# An antibody Fv against a bulb-type lectin domain-containing protein

Our target was a bulb-type lectin domain-containing protein from Pseudomonadota: MGYDVHITRKENWFDKCGPAIALDEWKALTQSDPHMRLDGYASAVVGDGHVLRIDSAGLAVWTAYTGGGGSDCNAWFDFRQGNVVVKNPDGEILRKMWQLAQLLEAKVQGDECEVYGADGHVIL

We started from this Fv, numbered sequentially along each chain: VH: QVQLQQSAAELARPGASVKMSCKASGYELTNFRMHWIKQRPGQGLEWIGYINPDSGFAEYNQKFRDKTTLTADKSSSTAYMQLSSLTSEDSAVYYCAREEKESLSFDYWGQGTLVTVSA VL: QAVVTQESALTTSPGETVTLTCRSSTGINGGGHDVNWVQEKPDHLFTGLIGGTSNRVPGVPARFSGSLIGDKAALTITGAQTEDEAIYFCALTAIRVIVFGGGTKLTVL

Structure prediction before any mutation:
Amino acid sequence: MGYDVHITRKENWFDKCGPAIALDEWKALTQSDPHMRLDGYASAVVGDGHVLRIDSAGLAVWTAYTGGGGSDCNAWFDFRQGNVVVKNPDGEILRKMWQLAQLLEAKVQGDECEVYGADGHVIL
Amino acid sequence: QVQLQQSAAELARPGASVKMSCKASGYELTNFRMHWIKQRPGQGLEWIGYINPDSGFAEYNQKFRDKTTLTADKSSSTAYMQLSSLTSEDSAVYYCAREEKESLSFDYWGQGTLVTVSA
Amino acid sequence: QAVVTQESALTTSPGETVTLTCRSSTGINGGGHDVNWVQEKPDHLFTGLIGGTSNRVPGVPARFSGSLIGDKAALTITGAQTEDEAIYFCALTAIRVIVFGGGTKLTVL
């Protein structure tokens, strides 16, 4: 459920052809950023103490994220098929996505193909 | 007014494939994600994935990625799910459900398609 | 096998307030992820009740409300009615997957 926003080099994020972000590029970028932690997975403790784990090579956490109102909200950046995806990003995360996109020579595009600018607002 | 009409029950042999449909009426198919959910008898619900009918993009639960193919036909207002390499664990009722954008809910569900896999 | 935890069964009476809960510990408490509540009545009749943690689907009775209570999502039925006897599923949006709870059978006697 929700709305995804993509760091993409492609004209449209869902295109099967076009320039892709390499996984090793993304990993190197996250490792060079002191406020990014490359986990390669996301996890939760559910019910009876069992852990739900989702493995994704290139899954990273932005550790400087301040939003979420004191809840245990994580800013997960998920590498998928040559793009970096964030689910339901707020303005703080959208601004971070734009900064990362500049370093990757990419753009920030929502599910409906709108493009986000440096301030986290739609420009087209 | 919104209605999701699913195709009839399927009886199949192990190793076969089935393709079921979900016909949308009362709204524009291309404006909403369509989800697919599995329910085995006496068990809960498993999320299979969704399709964005406008772009053709599909996202899958990894458990089902090698099992399922989601497609949509804009001209007939119909979403499809194909199950391949059937086993007895695929015997279940399968639902389509619309994702409503403002409430972020599964607001309308199809009536379900029963798939029975037997030798 | 529930990966997301719900009470297996609850019993209430007409007019009583009952709260069903749904639990996960990943940062999904309304910030970047949503919680869904779905009702299943006999013969596989599924109806969406709540999305986005607290947004009631149009046409759902006002006695149904969704909220967060601590580390749990909650569906509260204020003044339960006999027709509310059903199975209630929560669904949590995680990265790349939506995870349903095992369902709570609500009995109204």

All structures and effects on binding here came from computational prediction, not laboratory measurement.

## Around the target's N-terminus

With H:Phe106Ile/L:Ile28Val/L:Asn36Leu in place, predicted binding fell. (H: and L: mark the binder's heavy and light chains; unprefixed residues are the target's.) H:Phe106 and L:Asn36 had both rested against Met1, while L:Ile28 had no consistent partner. This candidate could not be placed reliably, so damage to the Met1 pocket was only an inference. The starting design remained our baseline.

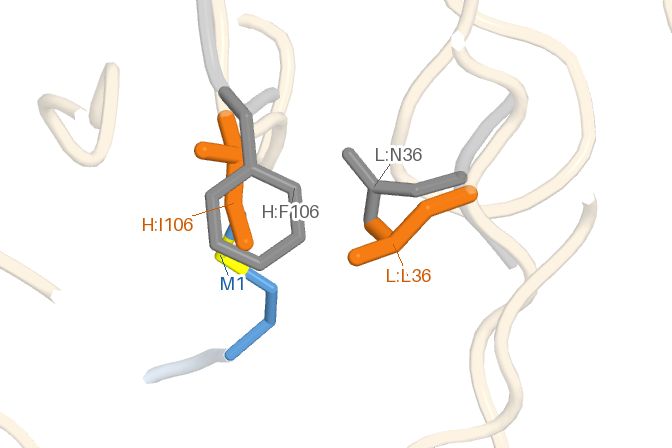
L:Asn36Leu/H:Phe106Ile beside Met1, overlaid on the earlier pose, with old side chains gray, new ones orange and target residues blue. These views use one predicted model apiece and draw its polar contacts as dashes; the description keeps to bonds found in a majority of the models.

In the L:Thr93Glu candidate, modelled recognition of the target was essentially intact. This CDR-L3 position kept its hydrogen bond to the Met1 backbone and turned its contact with Lys87 into a salt bridge. However, the binder shifted and L:Ile95 left Leu59 and Asp78, perhaps cancelling the benefit. We kept the baseline.

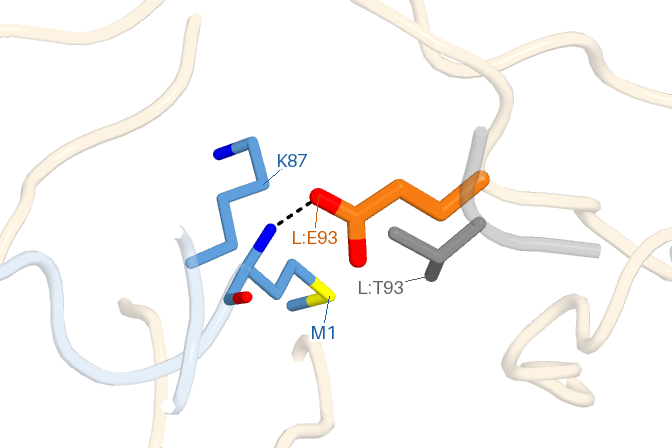
L:Thr93Glu with Met1 and Lys87.

Per the model, L:Ile28Ala/L:Thr93Asp/L:Val97Ile boosted affinity greatly. The aspartate held Met1 and paired with Lys87, the L:Ala28 backbone hydrogen-bonded to Ser43, and L:Ile97 stayed against Ile54. Elsewhere, H:His35 reached Met1 and L:Val4 reached Val46. A short acid may have suited the space beside Lys87, but no substitution could take sole credit. Together they became the baseline.

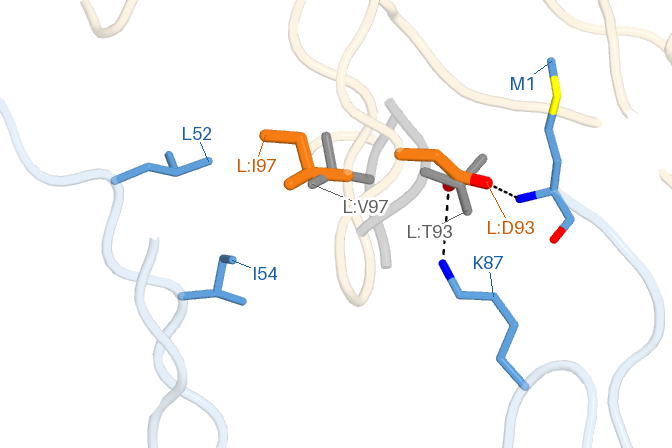
L:Thr93Asp/L:Val97Ile with Met1, Leu52, Ile54 and Lys87.

## The CDR-L1 and CDR-H2 flanks

As for L:Ala28Lys, that candidate was predicted to bind more loosely. The backbone hydrogen bond to Ser43 disappeared, and the lysine merely grazed Gly67. Apparently the long, charged side chain found no partner to repay that loss, and alanine stayed.

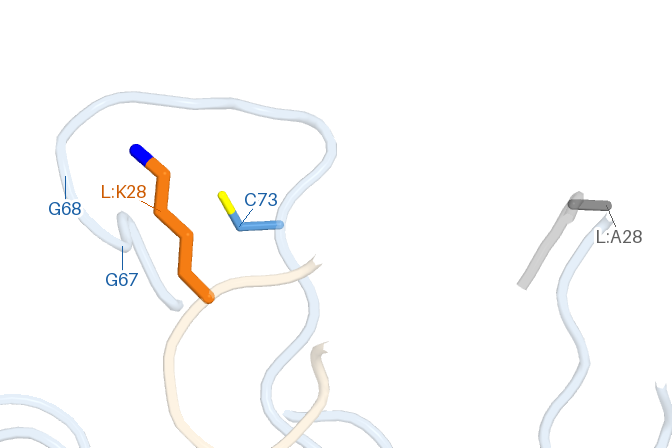
L:Ala28Lys near Gly67, Gly68 and Cys73, with the old binder overlaid on the new pose.

The computed outcome of H:Ser55Tyr was a complex about as stable as before. Serine and tyrosine both lay against Phe14, so the aromatic ring added bulk without gaining a new partner. It was not carried forward.

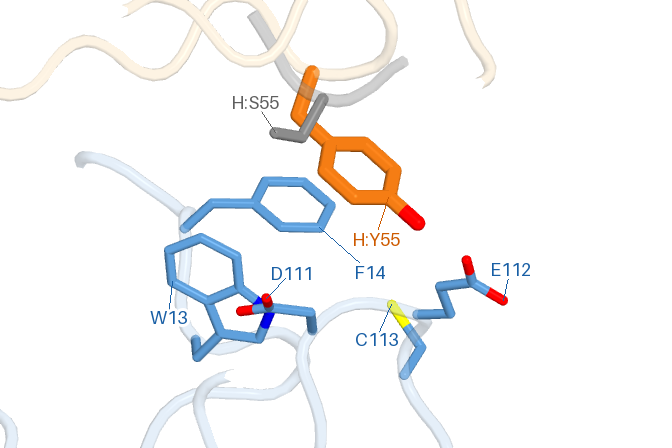
H:Ser55Tyr with Trp13, Phe14, Asp111, Glu112 and Cys113.

L:Gly30Val came out as strongly affinity-reducing in the prediction. Glycine had only brushed Asn74 and Trp76, and valine made no lasting contact; the binder shifted, and L:Val4 lost Val46. Glycine permits backbone angles that branched valine resists, so the cost plausibly lay in the shape of CDR-L1. We kept glycine.

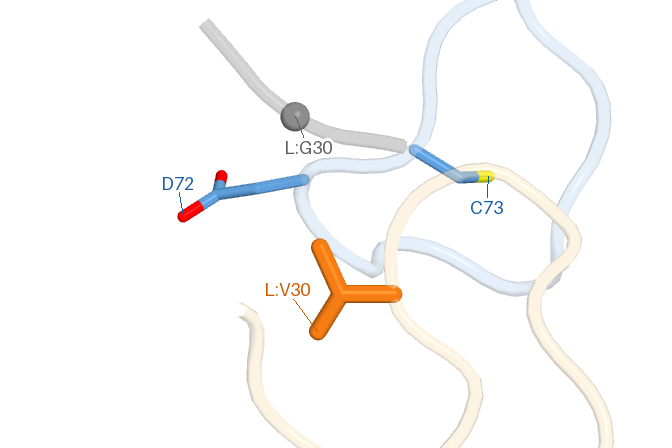
L:Gly30Val near Asp72 and Cys73, with the old binder overlaid on the new pose.

## CDR-L3 and the target's strands

With L:Leu92Ala/L:Ala94Leu/L:Arg96Met in place, expected binding dropped. L:Arg96 had formed a salt bridge with Asp78 and hydrogen bonds to Ser56 and the Phe79 backbone, none of which methionine replaced. L:Leu94 lost alanine's backbone bond to Lys87 and only skimmed Val46 and Leu52, while L:Ala92 gave up a faint touch on Val46. The binder moved, and the salt bridge from L:Asp93 to Lys87 broke too. Lost polar anchoring seemed the likeliest cause, and the baseline stood.

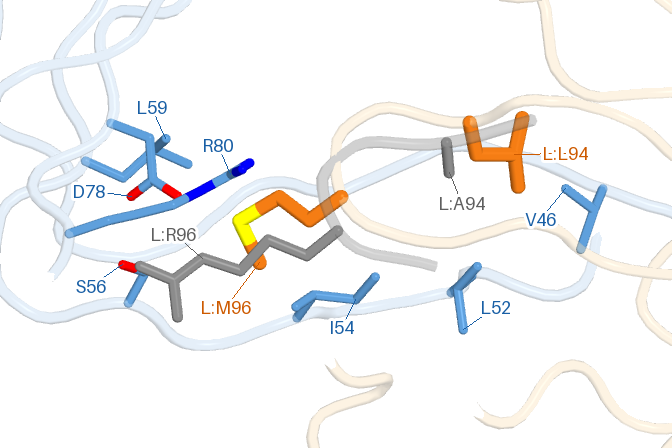
L:Arg96Met/L:Ala94Leu with Val46, Leu52, Ser56, Asp78 and Arg80.

## CDR-H2 at Trp13 and Phe14

In the H:Asn52Met candidate, predicted recognition was better. Asparagine had made no dependable contact, whereas methionine reached Trp13 and Asp111. Its longer, flexible, nonpolar side chain probably suited the tryptophan ring. Farther away, L:Arg23 met Val45 and L:Ile95 left Leu59. This became our baseline.

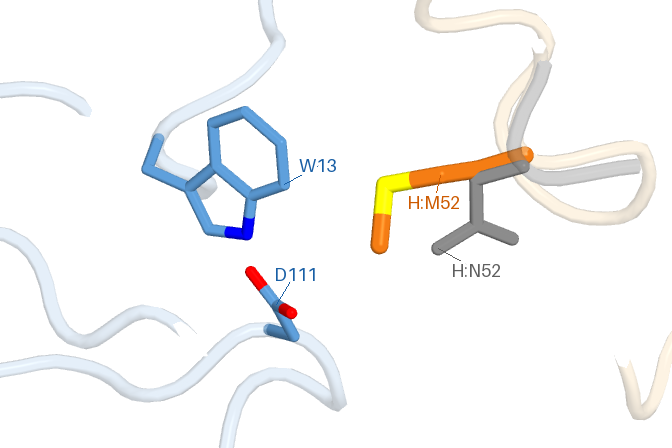
H:Asn52Met with Trp13 and Asp111.

According to the model, H:Phe57Tyr probably lowered affinity. Either ring sat against Trp13 and Phe14, so the local contacts did not explain why a hydroxyl mattered. The light chain lost contacts with Tyr41, Val45 and Val46, suggesting an effect across the interface. Phenylalanine stayed.

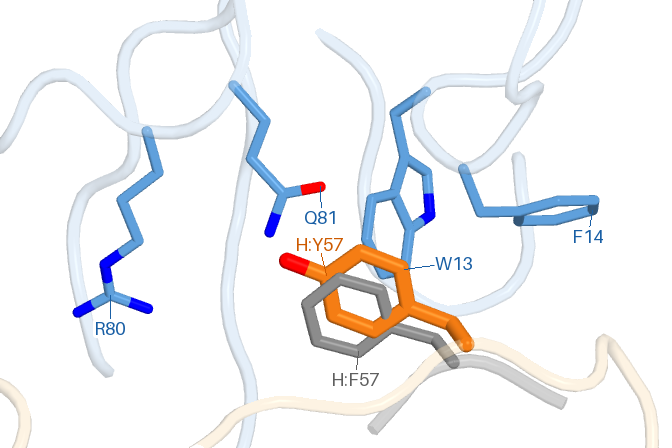
H:Phe57Tyr with Trp13, Phe14, Arg80 and Gln81.

## The heavy and light loops across the site

Turning to H:Arg33Leu/H:Tyr50Phe/L:Gly30Asn, we saw far looser predicted binding. H:Arg33 had paired with Asp4 and Asp111 and hydrogen-bonded to the Gly2 backbone, which leucine's side chain cannot do. H:Tyr50 had only grazed Asp4, and the L:Gly30 backbone by now bonded to Asn74. No trustworthy arrangement emerged, leaving both the lost charge and the lost glycine as suspects. The baseline held.

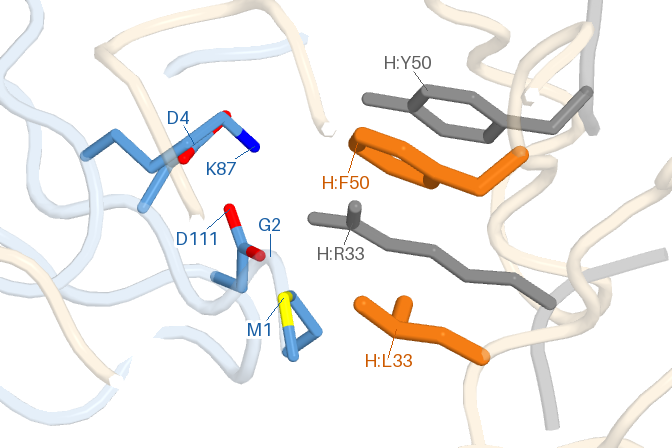
H:Arg33Leu/H:Tyr50Phe with Met1, Gly2, Asp4, Lys87 and Asp111.

The modelled outcome of L:Gly30Glu/L:Asp93Glu/L:Ile98Arg was a greatly destabilized complex. L:Glu30 lost the backbone bond to Asn74, and L:Glu93 kept its salt bridge to Lys87 but released Met1. L:Arg98 abandoned Met1 too and brought positive charge close to Lys87. Repulsion, an uncovered methionine and an altered loop could all have contributed. None of these substitutions was kept.

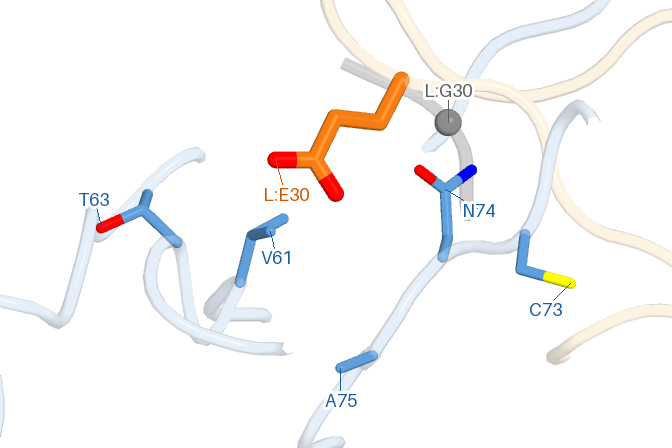
L:Gly30Glu near Cys73, Asn74 and Ala75, with the old binder overlaid on the new pose.

H:Phe57Met was predicted to be sharply affinity-reducing. Methionine still touched Trp13 and Phe14, but L:Asn29 lost Tyr41 and Ser43, and L:Thr5 lost its backbone pairing with Val46. Read alongside the tyrosine result, this suggested that a rigid, unsubstituted ring seated the binder best. We retained phenylalanine.

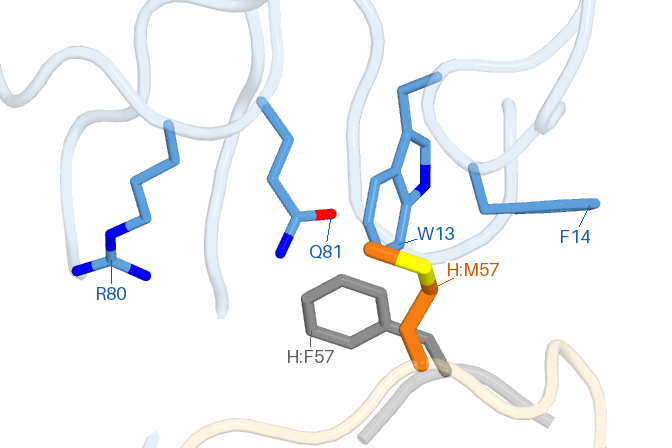
H:Phe57Met with Trp13, Phe14, Arg80 and Gln81.

With L:Asn29Pro/L:Asp93Glu/L:Ile95Val in place, computed binding fell steeply. Proline gave up the contact with Tyr41 and the hydrogen bond to Ser43, and the shorter L:Val95 no longer reached Trp76. L:Glu93 still held Met1 and Lys87, but the light-chain framework lost Val46. Proline may have distorted CDR-L1, although it was never tested alone. The baseline was unchanged.

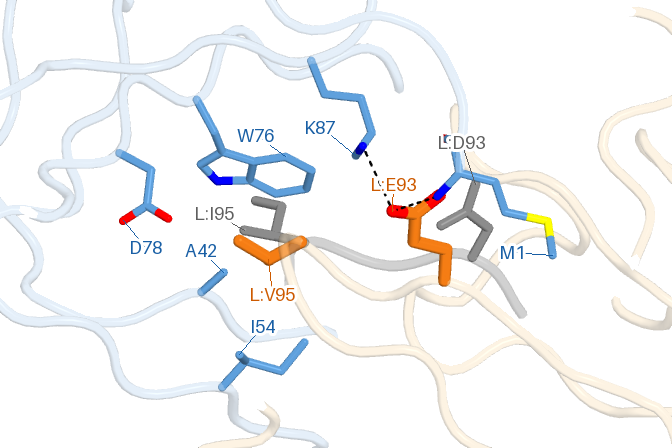
L:Ile95Val/L:Asp93Glu with Met1, Ala42, Trp76, Asp78 and Lys87.

In the H:Leu104Arg/L:Asn29Leu/L:Ala94Phe candidate, modelled recognition improved. Where L:Ala94 had offered a backbone bond to Lys87, phenylalanine nestled among Ala42, Ser43, Ala44, Leu52, Ile54 and Trp76. L:Leu29 traded Tyr41 and Ser43 for Trp76, and H:Arg104 kept Gly2 while adding Asn88. The binder shifted, with L:Ser25 bonding to the Val45 backbone and L:Gly30 releasing Asn74. Covering a largely hydrophobic patch was a plausible explanation, though the substitutions' shares were unknown. All three entered the baseline.

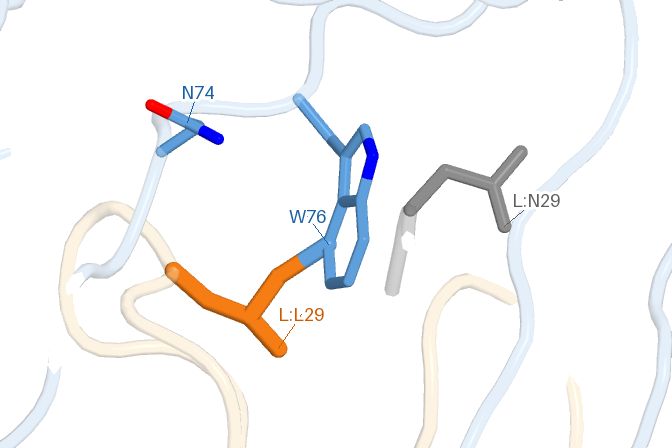
L:Asn29Leu with Asn74 and Trp76, with the old binder overlaid on the new pose.

Per the model, H:Lys101Leu/L:Ala28Gly/L:Ile95Val probably left affinity much the same. H:Leu101 lost the salt bridge to Glu112, while L:Ala28, by now only brushing Asp72 and Cys73, had little to lose. L:Val95 left Ala42, kept Trp76, and gained Asp78 and a backbone hydrogen bond to Arg80. Either the salt bridge mattered little or the gains offset it. We kept the baseline.

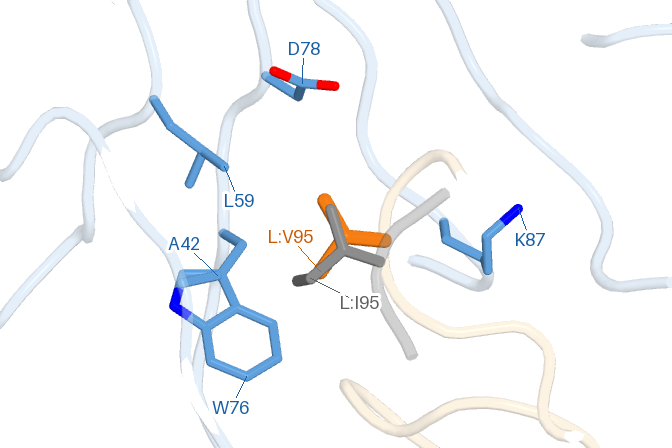
L:Ile95Val with Ala42, Leu59, Trp76, Asp78 and Lys87.

As for H:Phe57Leu/L:Asp93Asn/L:Arg96Leu, this candidate was expected to bind more loosely. H:Leu57 still met Trp13 and Phe14, and L:Asn93 held Met1 but lost the salt bridge to Lys87. L:Leu96 lay against Asp78, Arg80, Val85 and Lys87 without arginine's polar bonds. The binder shifted, and new contacts from H:Glu59 and H:Gln62 apparently could not make up for the missing charges and ring. The baseline stood.

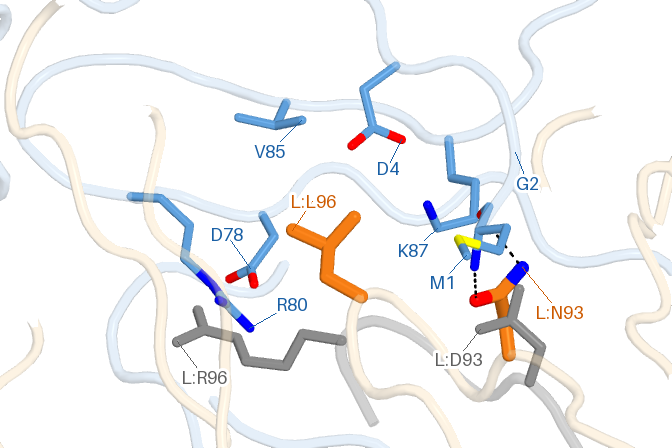
L:Arg96Leu/L:Asp93Asn with Met1, Asp78, Arg80, Val85 and Lys87.

## The whole interface

The best design carried H:Asn52Met/H:Leu104Arg/L:Ile28Ala/L:Asn29Leu/L:Thr93Asp/L:Ala94Phe/L:Val97Ile. It was predicted to bind far better than the start, with a confidently modelled interface.

Its sequence was: VH: QVQLQQSAAELARPGASVKMSCKASGYELTNFRMHWIKQRPGQGLEWIGYIMPDSGFAEYNQKFRDKTTLTADKSSSTAYMQLSSLTSEDSAVYYCAREEKESRSFDYWGQGTLVTVSA VL: QAVVTQESALTTSPGETVTLTCRSSTGALGGGHDVNWVQEKPDHLFTGLIGGTSNRVPGVPARFSGSLIGDKAALTITGAQTEDEAIYFCALDFIRIIVFGGGTKLTVL

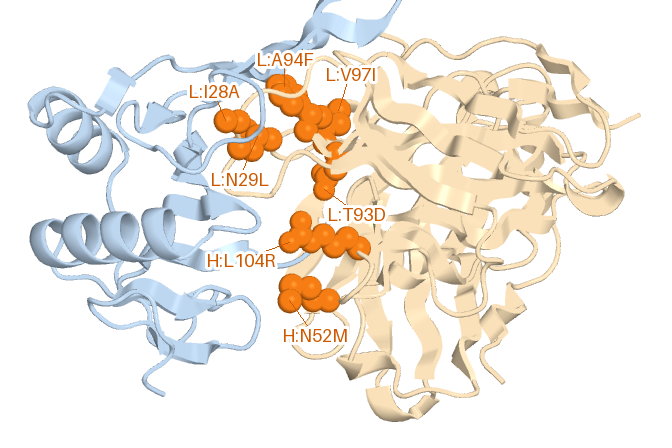
The final complex, with the target pale blue, the binder pale orange and side chains that differ from the start as orange spheres.

So what did this target want? The predictions favored enclosing Met1 with H:Glu99, H:Phe106, L:Asn36 and L:Ile98, and matching the target's charges: H:Arg33 for Asp4 and Asp111, L:Asp93 for Lys87, and L:Arg96 for Asp78. They also favored hydrophobic cover around Ile54 and Trp76 from L:Leu29, L:Phe94, L:Ile95 and L:Ile97. These preferences rested mostly on contacts and grouped substitutions.

Single substitutions spoke more directly. The predictions favored a long nonpolar side chain at H:52 and phenylalanine at H:57, both against Trp13, along with glycine at L:30, while extra bulk at H:55 bought nothing. They argued against tyrosine or methionine at H:57, lysine at L:28 and valine at L:30, and, less directly, against removing the charges at H:33, L:93 or L:96 or placing a positive side chain beside Lys87.